Side-chain changes at a nanobody's interface with a HEPN domain

The starting design was a 118-residue nanobody modelled against a HEPN domain-containing protein from Flavobacteriaceae, where it lay across a mostly helical surface. All structures were computed, and each effect described here reflects a model's assessment of the interface, not a measurement.

Target sequence: MARKYLSQAKKELGKKEAFYIALEKALHNFLKAKLNIETSDISKEKITSLLEDRNIDAATINEFMEVLDDCDFARYTPTTNVMMQQEFDKAKQVITKIDKQL

Starting nanobody: QVQLQESGGGLVQPGGSLRLSCAASGSIPRINLWGWYRQVPGKERELVATINHRGKAGFADSARGRFTISRGNAKNTVYLQMNNLKPEDTAVYYCWSGEGWFRTVETWGQGTQVTVSS

Modelled complex:
């Protein structure tokens, strides 16, 4: 259920800093819940390996990594409200794809 | 931990070009994002350009169209190519890096002076 993980990020749409902090936290909480992870310092290699172990296809893994990279990028780049909405929708879609394959 | 070392600053005439380099050492595979900031004495540091590990770049309005940011291929180096330099580009330029996705670890270089004057 992507909605439960993204509720705080949805509330913060339009507030750049608060939105991207909430979105990153939502993605992190999704991974922790679905992959049973407790560390806050997760490498891209570890995330990839864990998703592969769960038989998530490579294209979906790449989409998730791209969402993480875009979220990180947006915190340190000029962004617009349109871009925040697009990134929220992308995160929702990829979380849904992963959840269906788990 | 990541360490950053800038180079390539100097004195240049208006309309000229400079290429800044930032070499990263230490925990290099964990860097997801690089950036260049600049600071004029008495003002806050301001963003100039960013580039992530996938090659996606972003620019402040003051830099768009005149500056480019790139990564070395197999090297942990980021470049800022500055063209058509103006006196208002005079500042100390800092390299910056961000590690991981779910963290706040940021690393700054010591800075390199860029001076644009006739």
């Amino acid at each position: 259920m992507a909605r439960k993980y993204l509720s705080q990020a949805k509330k913060e749409l339009g507030k750049k800093e608060a939105f991207y902090i909430a979105l990153e936290k939502a993605l992190h909480n999704f991974l922790k819940a679905k992959l049973n992870i407790e560390t806050s310092d997760i490498s891209k290699e570890k995330i990839t390996s864990l998703l592969e172990d769960r038989n998530i296809d490579a294209a979906t893994i790449n989409e998730f990594m791209e969402v993480l990279d875009d979220c990180d990028f947006a915190r340190y780049t000029p962004t617009t409200n349109v871009m925040m909405q697009q990134e929220f929708d992308k995160a929702k879609q990829v979380i849904t794809k992963i959840d269906k394959q788990l | 931990q990541v360490q950053l070392q800038e180079s390539g600053g100097g004195l240049v005439q208006p309309g000229g070009s400079l290429r800044l380099s930032c070499a990263a050492s230490g925990s290099i595979p964990r860097i997801n994002l690089w950036g260049w900031y600049r600071q004029v004495p008495g003002k806050e540091r301001e963003l100039v350009a960013t580039i992530n590990h996938r090659g996606k770049a972003g620019f402040a309005d003051s830099a768009r169209g005149r500056f480019t940011i790139s990564r070395g291929n197999a090297k942990n180096t980021v470049y800022l190519q500055m063209n058509n330099l103006k006196p208002e580009d005079t500042a100390v330029y800092y390299c910056w890096s961000g590690e991981g996705w779910f963290r706040t670890v940021e690393t700054w270089g010591q800075g390199t002076q860029v001076t644009v004057s006739s």

With each chain numbered sequentially, the binder's CDR3 placed Trp101 and Phe102 against a largely hydrophobic patch that included target Leu27, Leu31, Ile47 and Leu68. CDR2 faced the target's acidic Glu66, Asp69 and Asp70, while binder Leu33 and Trp96 rested on target Tyr76. Each mutant was compared with the baseline, the best design up to that point.

The first mutant had leucine in place of Asn52, which touched target Phe73, and asparagine in place of Trp101, which lay against target Lys44, Ile47, Met65 and Leu68 and hydrogen-bonded to Asp69. The predicted outcome was a loss of binding. No reliable pose emerged. Removing the large indole was a plausible cause, although the mutations were not separated.

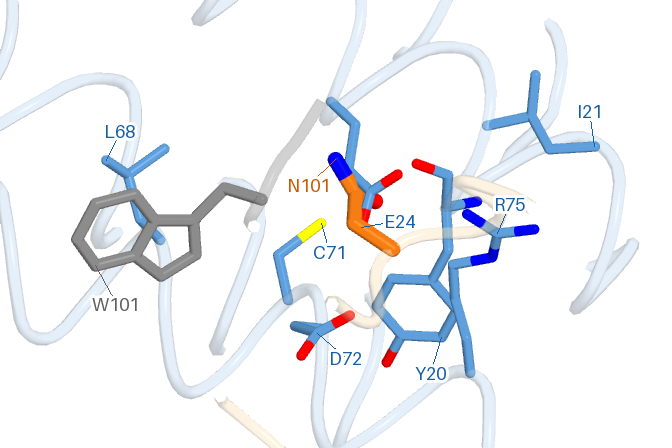
Asn101 (orange) and the original tryptophan (gray), overlaid on the earlier pose near target Glu24, Leu68 and Asp72 (blue). The close-ups each come from a single predicted structure, whose polar contacts are dashed; the discussion ignores those that don't recur across predictions.

Asparagine was tried in place of Arg54, a CDR2 residue that contacted target Glu66 and formed a salt bridge with Asp69. Following this mutation, the binder was predicted to bind more weakly. It could not be placed with confidence, suggesting that this acidic patch needed arginine's charge or reach.

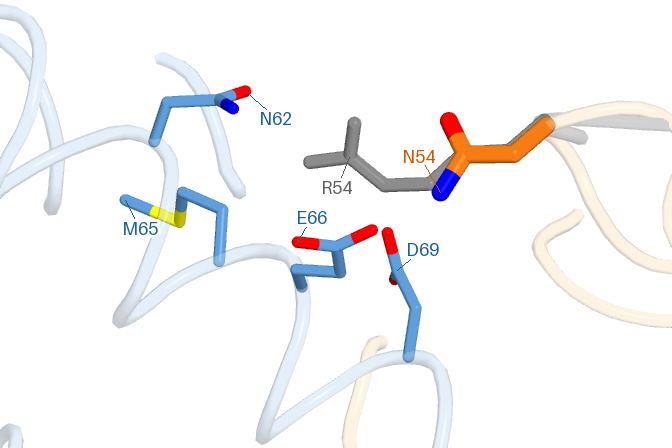
Asparagine in place of Arg54, overlaid on the earlier pose beside target Glu66 and Asp69.

In CDR1, tyrosine was put in place of Asn32, which only grazed target Lys44 and Asp72. Incorporating it left predicted affinity about the same. The tyrosine met target Lys44 and hydrogen-bonded to Glu45, but binder Trp101 lost its bond to target Asp69, so gains and losses may have cancelled.

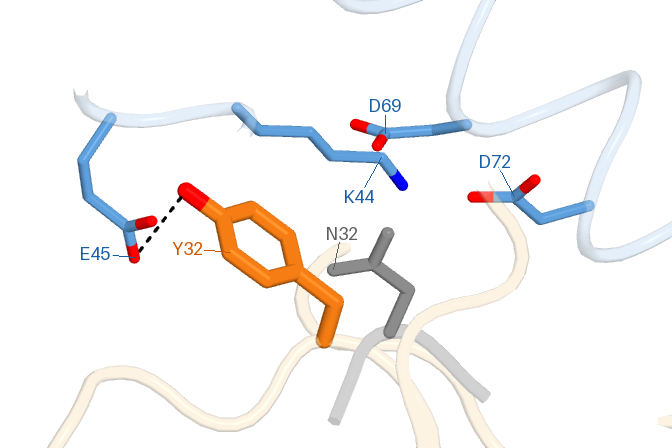
Tyrosine in place of Asn32, with target Lys44, Glu45 and Asp72.

Leucines were introduced in CDR3 in place of Gly98, which had no stable contact, and Glu106, which hydrogen-bonded to target Tyr76. Carrying both, the binder was expected to attach more firmly, and it became the baseline. Leu98 packed against target Asp72 and Tyr76, whereas Leu106 made no lasting contact. Filling the space beside the aromatic ring probably helped, though removing a negative charge near an acidic surface may also have contributed.

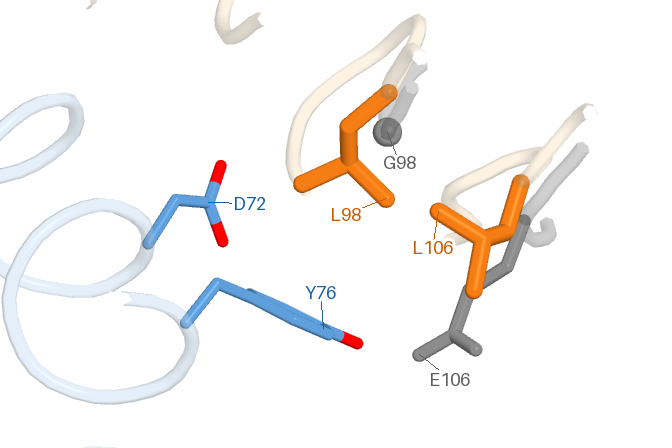
Leucines in place of Gly98 and Glu106, with target Asp72 and Tyr76.

Another mutant had arginine in place of Lys56, which paired with target Asp70 and lay on Phe73, and asparagine in place of Thr104, which brushed target Asp72 and Tyr76. Next to the baseline, it bound better in the prediction, and both mutations were retained. Arg56 preserved the lysine's contacts, while Asn104 hydrogen-bonded to target Glu24 and Arg75. An amide can both donate and accept bonds, which suited these oppositely charged partners, but its contribution was not isolated.

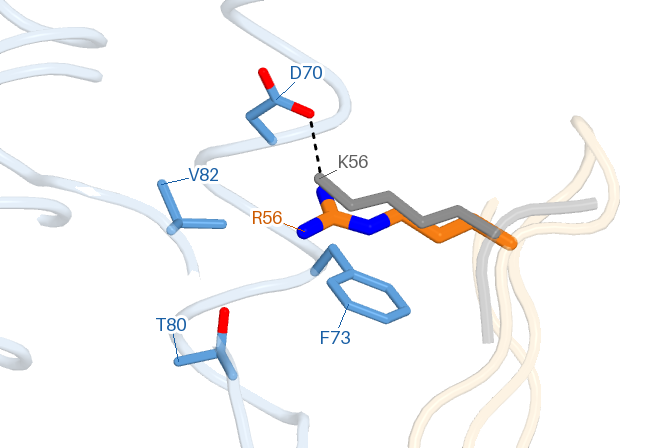
Arginine in place of Lys56, with target Asp70 and Phe73.

Serine was placed at CDR3 position 103, where arginine had hydrogen-bonded to the backbone of target Ser40. The computed result was a loss of binding. The serine made no steady contact, and binder Thr50 and Phe102 also gave up contacts. It was probably too short to reach the target loop.

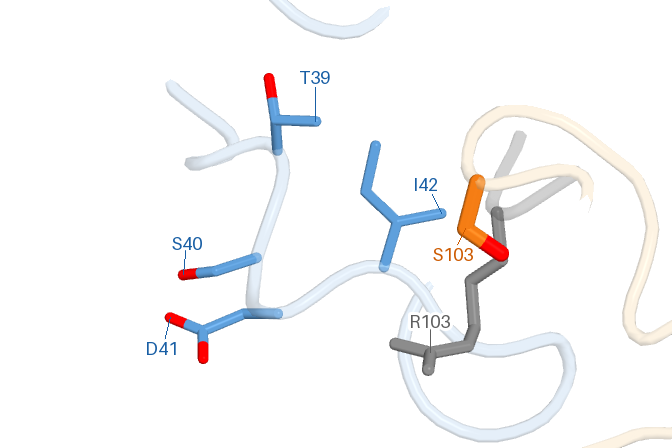
Serine in place of Arg103, beside target Ser40, Asp41 and Ile42.

Valine in place of Thr50, which touched target Phe73 and bonded to the Tyr76 backbone, was combined with histidine in place of Trp101, then lying on target Lys44 and Leu68 and bonded to Asp69 and Asp72. Following these mutations, modelled binding was weaker. Val50 kept the packing but had no hydroxyl for the bond, while His101 retained the tryptophan's partners. Either the missing hydroxyl or the smaller ring could have been responsible.

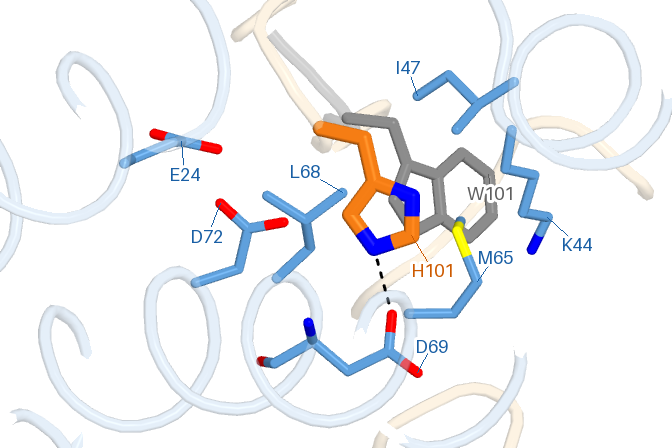
Histidine in place of Trp101, with target Lys44, Leu68, Asp69 and Asp72.

Serine was tried in place of Pro29, a CDR1 residue with no stable target contact. Incorporating it boosted predicted affinity, and it was carried forward. The serine also stayed clear of the target. Elsewhere, binder Leu106 gained target Tyr76, while binder Thr50 lost its contacts with target Phe73 and Tyr76. These shifts did not clearly explain the gain, although removing proline may have freed the loop.

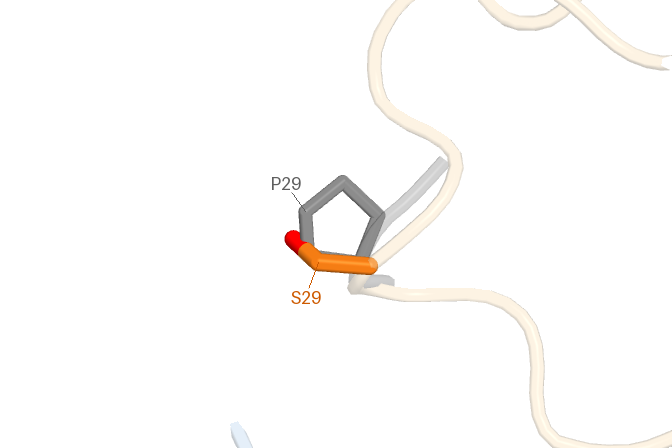
Serine in place of Pro29, with no target residue close enough to be drawn.

In CDR2, threonine was put in place of Ala57, which scarcely reached target Phe73. Carrying it, the binder was expected to attach about as firmly, and the baseline stood. The threonine remained just as peripheral, so its added bulk apparently found little use.

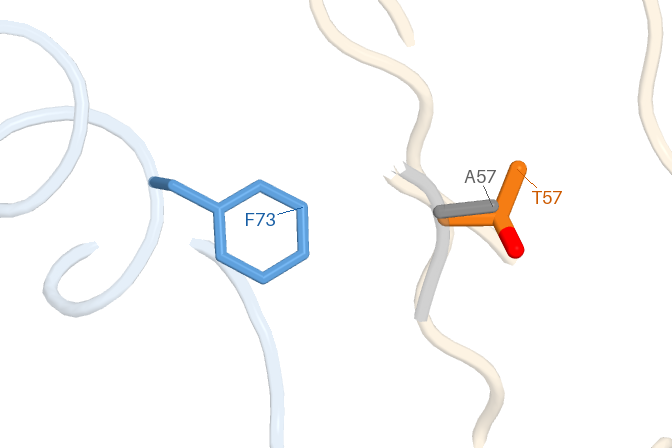
Threonine in place of Ala57, near target Phe73.

A CDR1 mutant had threonine in place of Asn32, by now hydrogen-bonded to target Asp72, and valine in place of Leu33, which packed against target Phe73 and Tyr76. Relative to the baseline, it was predicted to bind worse. Thr32 kept the bond, Val33 exchanged target Tyr76 for Asp72, and binder Phe102 lost target Ile47. Shortening adjacent side chains may have loosened the fit.

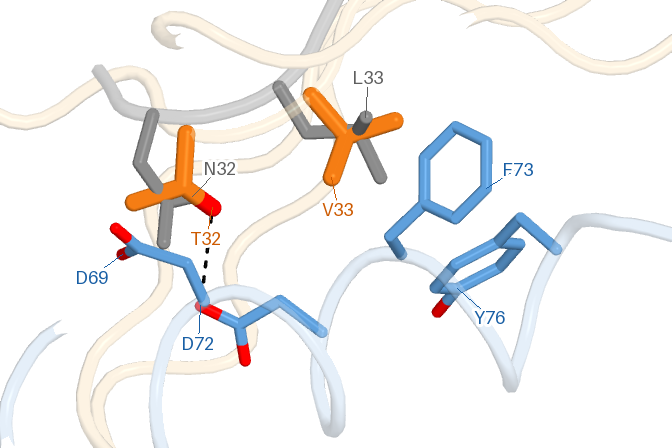
Threonine and valine in place of Asn32 and Leu33, with target Asp72, Phe73 and Tyr76.

Valine in place of Leu33 was next paired with glutamate in place of Leu106, both leucines having touched target Tyr76. The predicted outcome was no real change in binding, and neither was kept. Val33 shifted as before, and Glu106 only skimmed the tyrosine. Valine was thus tolerated here, hinting that the preceding loss involved Thr32 or that particular combination.

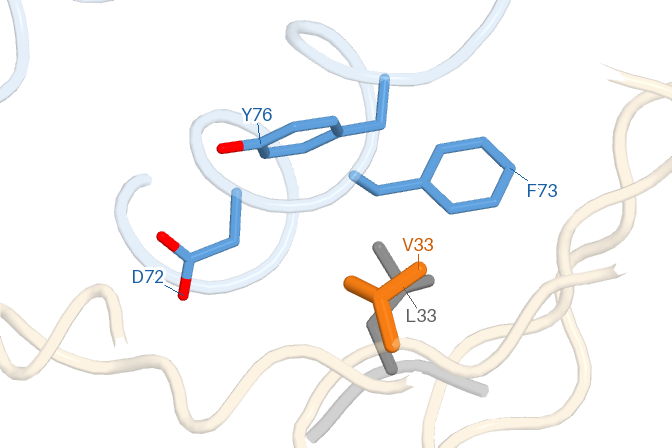
Valine in place of Leu33, with target Asp72, Phe73 and Tyr76.

Tyrosine in place of Phe102, which nestled among target Leu27, Leu31, Ile42, Ile47 and Leu68, was tested with lysine in place of Leu106, which rested on target Tyr76. Following these mutations, the binder was computed to bind more weakly. Lys106 hydrogen-bonded to target Tyr76, but Tyr102 left the aliphatic residues and lay against target Lys25 and His28. The hydrophobic pocket probably disfavored a hydroxyl, though the lysine could have shared responsibility.

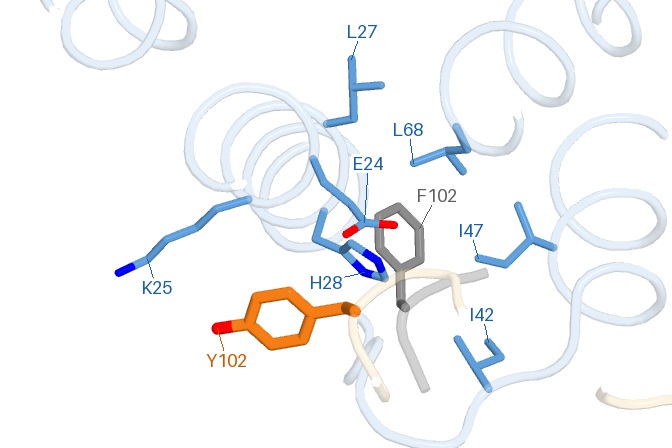
Tyrosine in place of Phe102, with target Lys25, Leu27, His28 and Ile47.

Leucine in place of His53 accompanied isoleucine in place of Trp101, altering residues that both hydrogen-bonded to target Asp69. Incorporating them greatly reduced predicted affinity. Leu53 merely grazed target Lys44, and Ile101 kept target Lys44 and Leu68 but lost Met65 and the bonds to Asp69 and Asp72. Aliphatic side chains cannot donate hydrogen bonds, which likely left the carboxylate of Asp69 poorly satisfied.

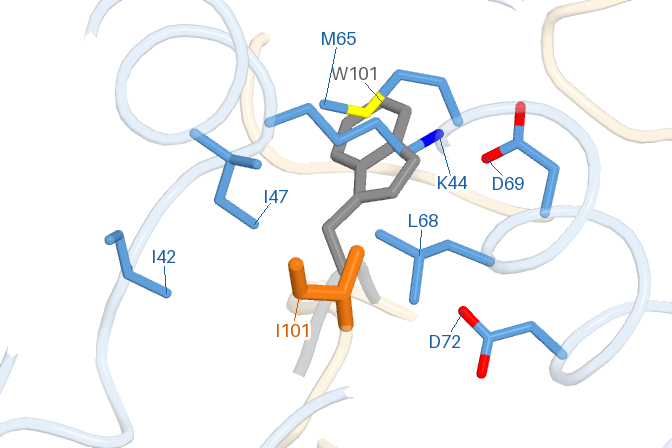
Isoleucine in place of Trp101, with target Lys44, Met65, Leu68 and Asp69.

Tyrosine in place of Asn32, the partner of target Asp72, was revisited with glutamine in place of Gly58, which barely reached target Phe73 and Thr77. Carrying both, the binder was expected to attach far less firmly. Gln58 packed on those residues, while Tyr32 turned to target Lys44, and binder His53 and Trp101 lost contacts with target Asp69. Tyrosine had been tolerated before Asn32 acquired its bond, so losing that bond, crowding by glutamine, or both may have mattered.

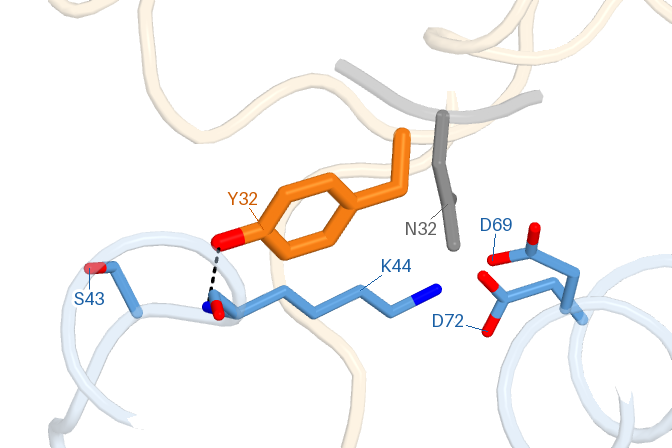
Tyrosine in place of Asn32, with target Lys44, Asp69 and Asp72.

Tyrosine in place of Arg56, which paired with target Asp70 and lay on Phe73, was combined with threonine in place of the peripheral Gly58. Against the baseline, this mutant bound about equally well in the prediction and was not adopted. Tyr56 made no lasting contact, while Thr58 packed on target Phe73. Either the salt bridge was dispensable or the new packing compensated.

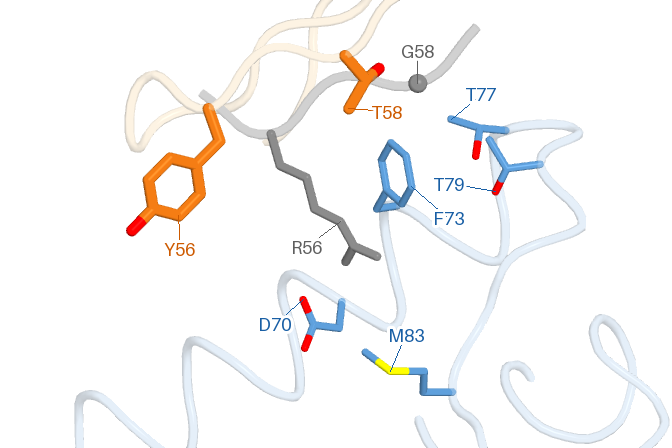
Tyrosine and threonine in place of Arg56 and Gly58, with target Asp70, Phe73 and Thr77.

Phenylalanine was tried alone in place of Trp101, which packed on target Lys44, Met65 and Leu68 and bonded to Asp69 and Asp72. The modelled outcome was a loss of binding. Phe101 kept the packing and its backbone bond to target Asp72 but not the bond to Asp69, and neighboring Phe102 lost target Leu27 and Ile47. Given the earlier substitutions, the site seemed to favor the indole's combination of size and hydrogen-bond donation.

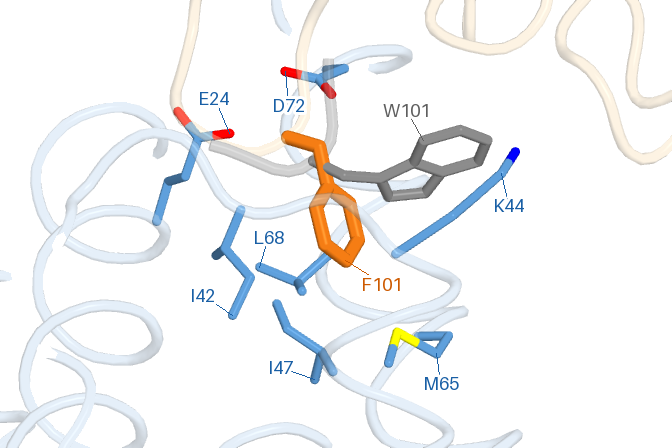
Phenylalanine in place of Trp101, with target Lys44, Met65, Leu68 and Asp72.

The best design overall carried Ser29, Arg56, Leu98, Asn104 and Leu106. It had a confidently modelled interface and was predicted to bind far better than the starting nanobody.

Final nanobody: QVQLQESGGGLVQPGGSLRLSCAASGSISRINLWGWYRQVPGKERELVATINHRGRAGFADSARGRFTISRGNAKNTVYLQMNNLKPEDTAVYYCWSLEGWFRNVLTWGQGTQVTVSS

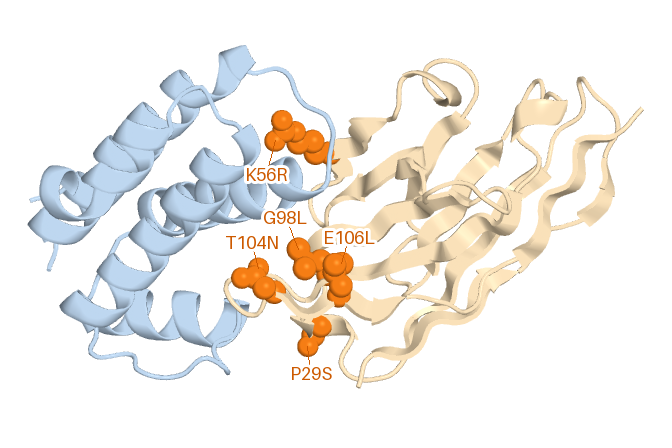
The final complex, with the target pale blue, the binder pale orange and the mutated side chains as orange spheres.

The predictions favored an interface centered on binder Trp101, bonded to target Asp69, and Phe102, seated in the hydrophobic pocket. The acidic stretch around target Asp69 was best met by donors and positive charge from binder His53 and Arg54, while binder Arg103 reached the target loop at Asp41. The favored designs also placed leucine at binder position 98 against target Tyr76, and asparagines at 32 and 104 beside charged target residues. Serine was preferred to proline at binder position 29, and positions 56, 57 and 106 appeared more permissive. The changes to avoid, on these predictions, were replacing Trp101 and shortening Arg54 or Arg103, and, on the less certain evidence of paired mutations, adding a hydroxyl at 102 or removing the donor at 53.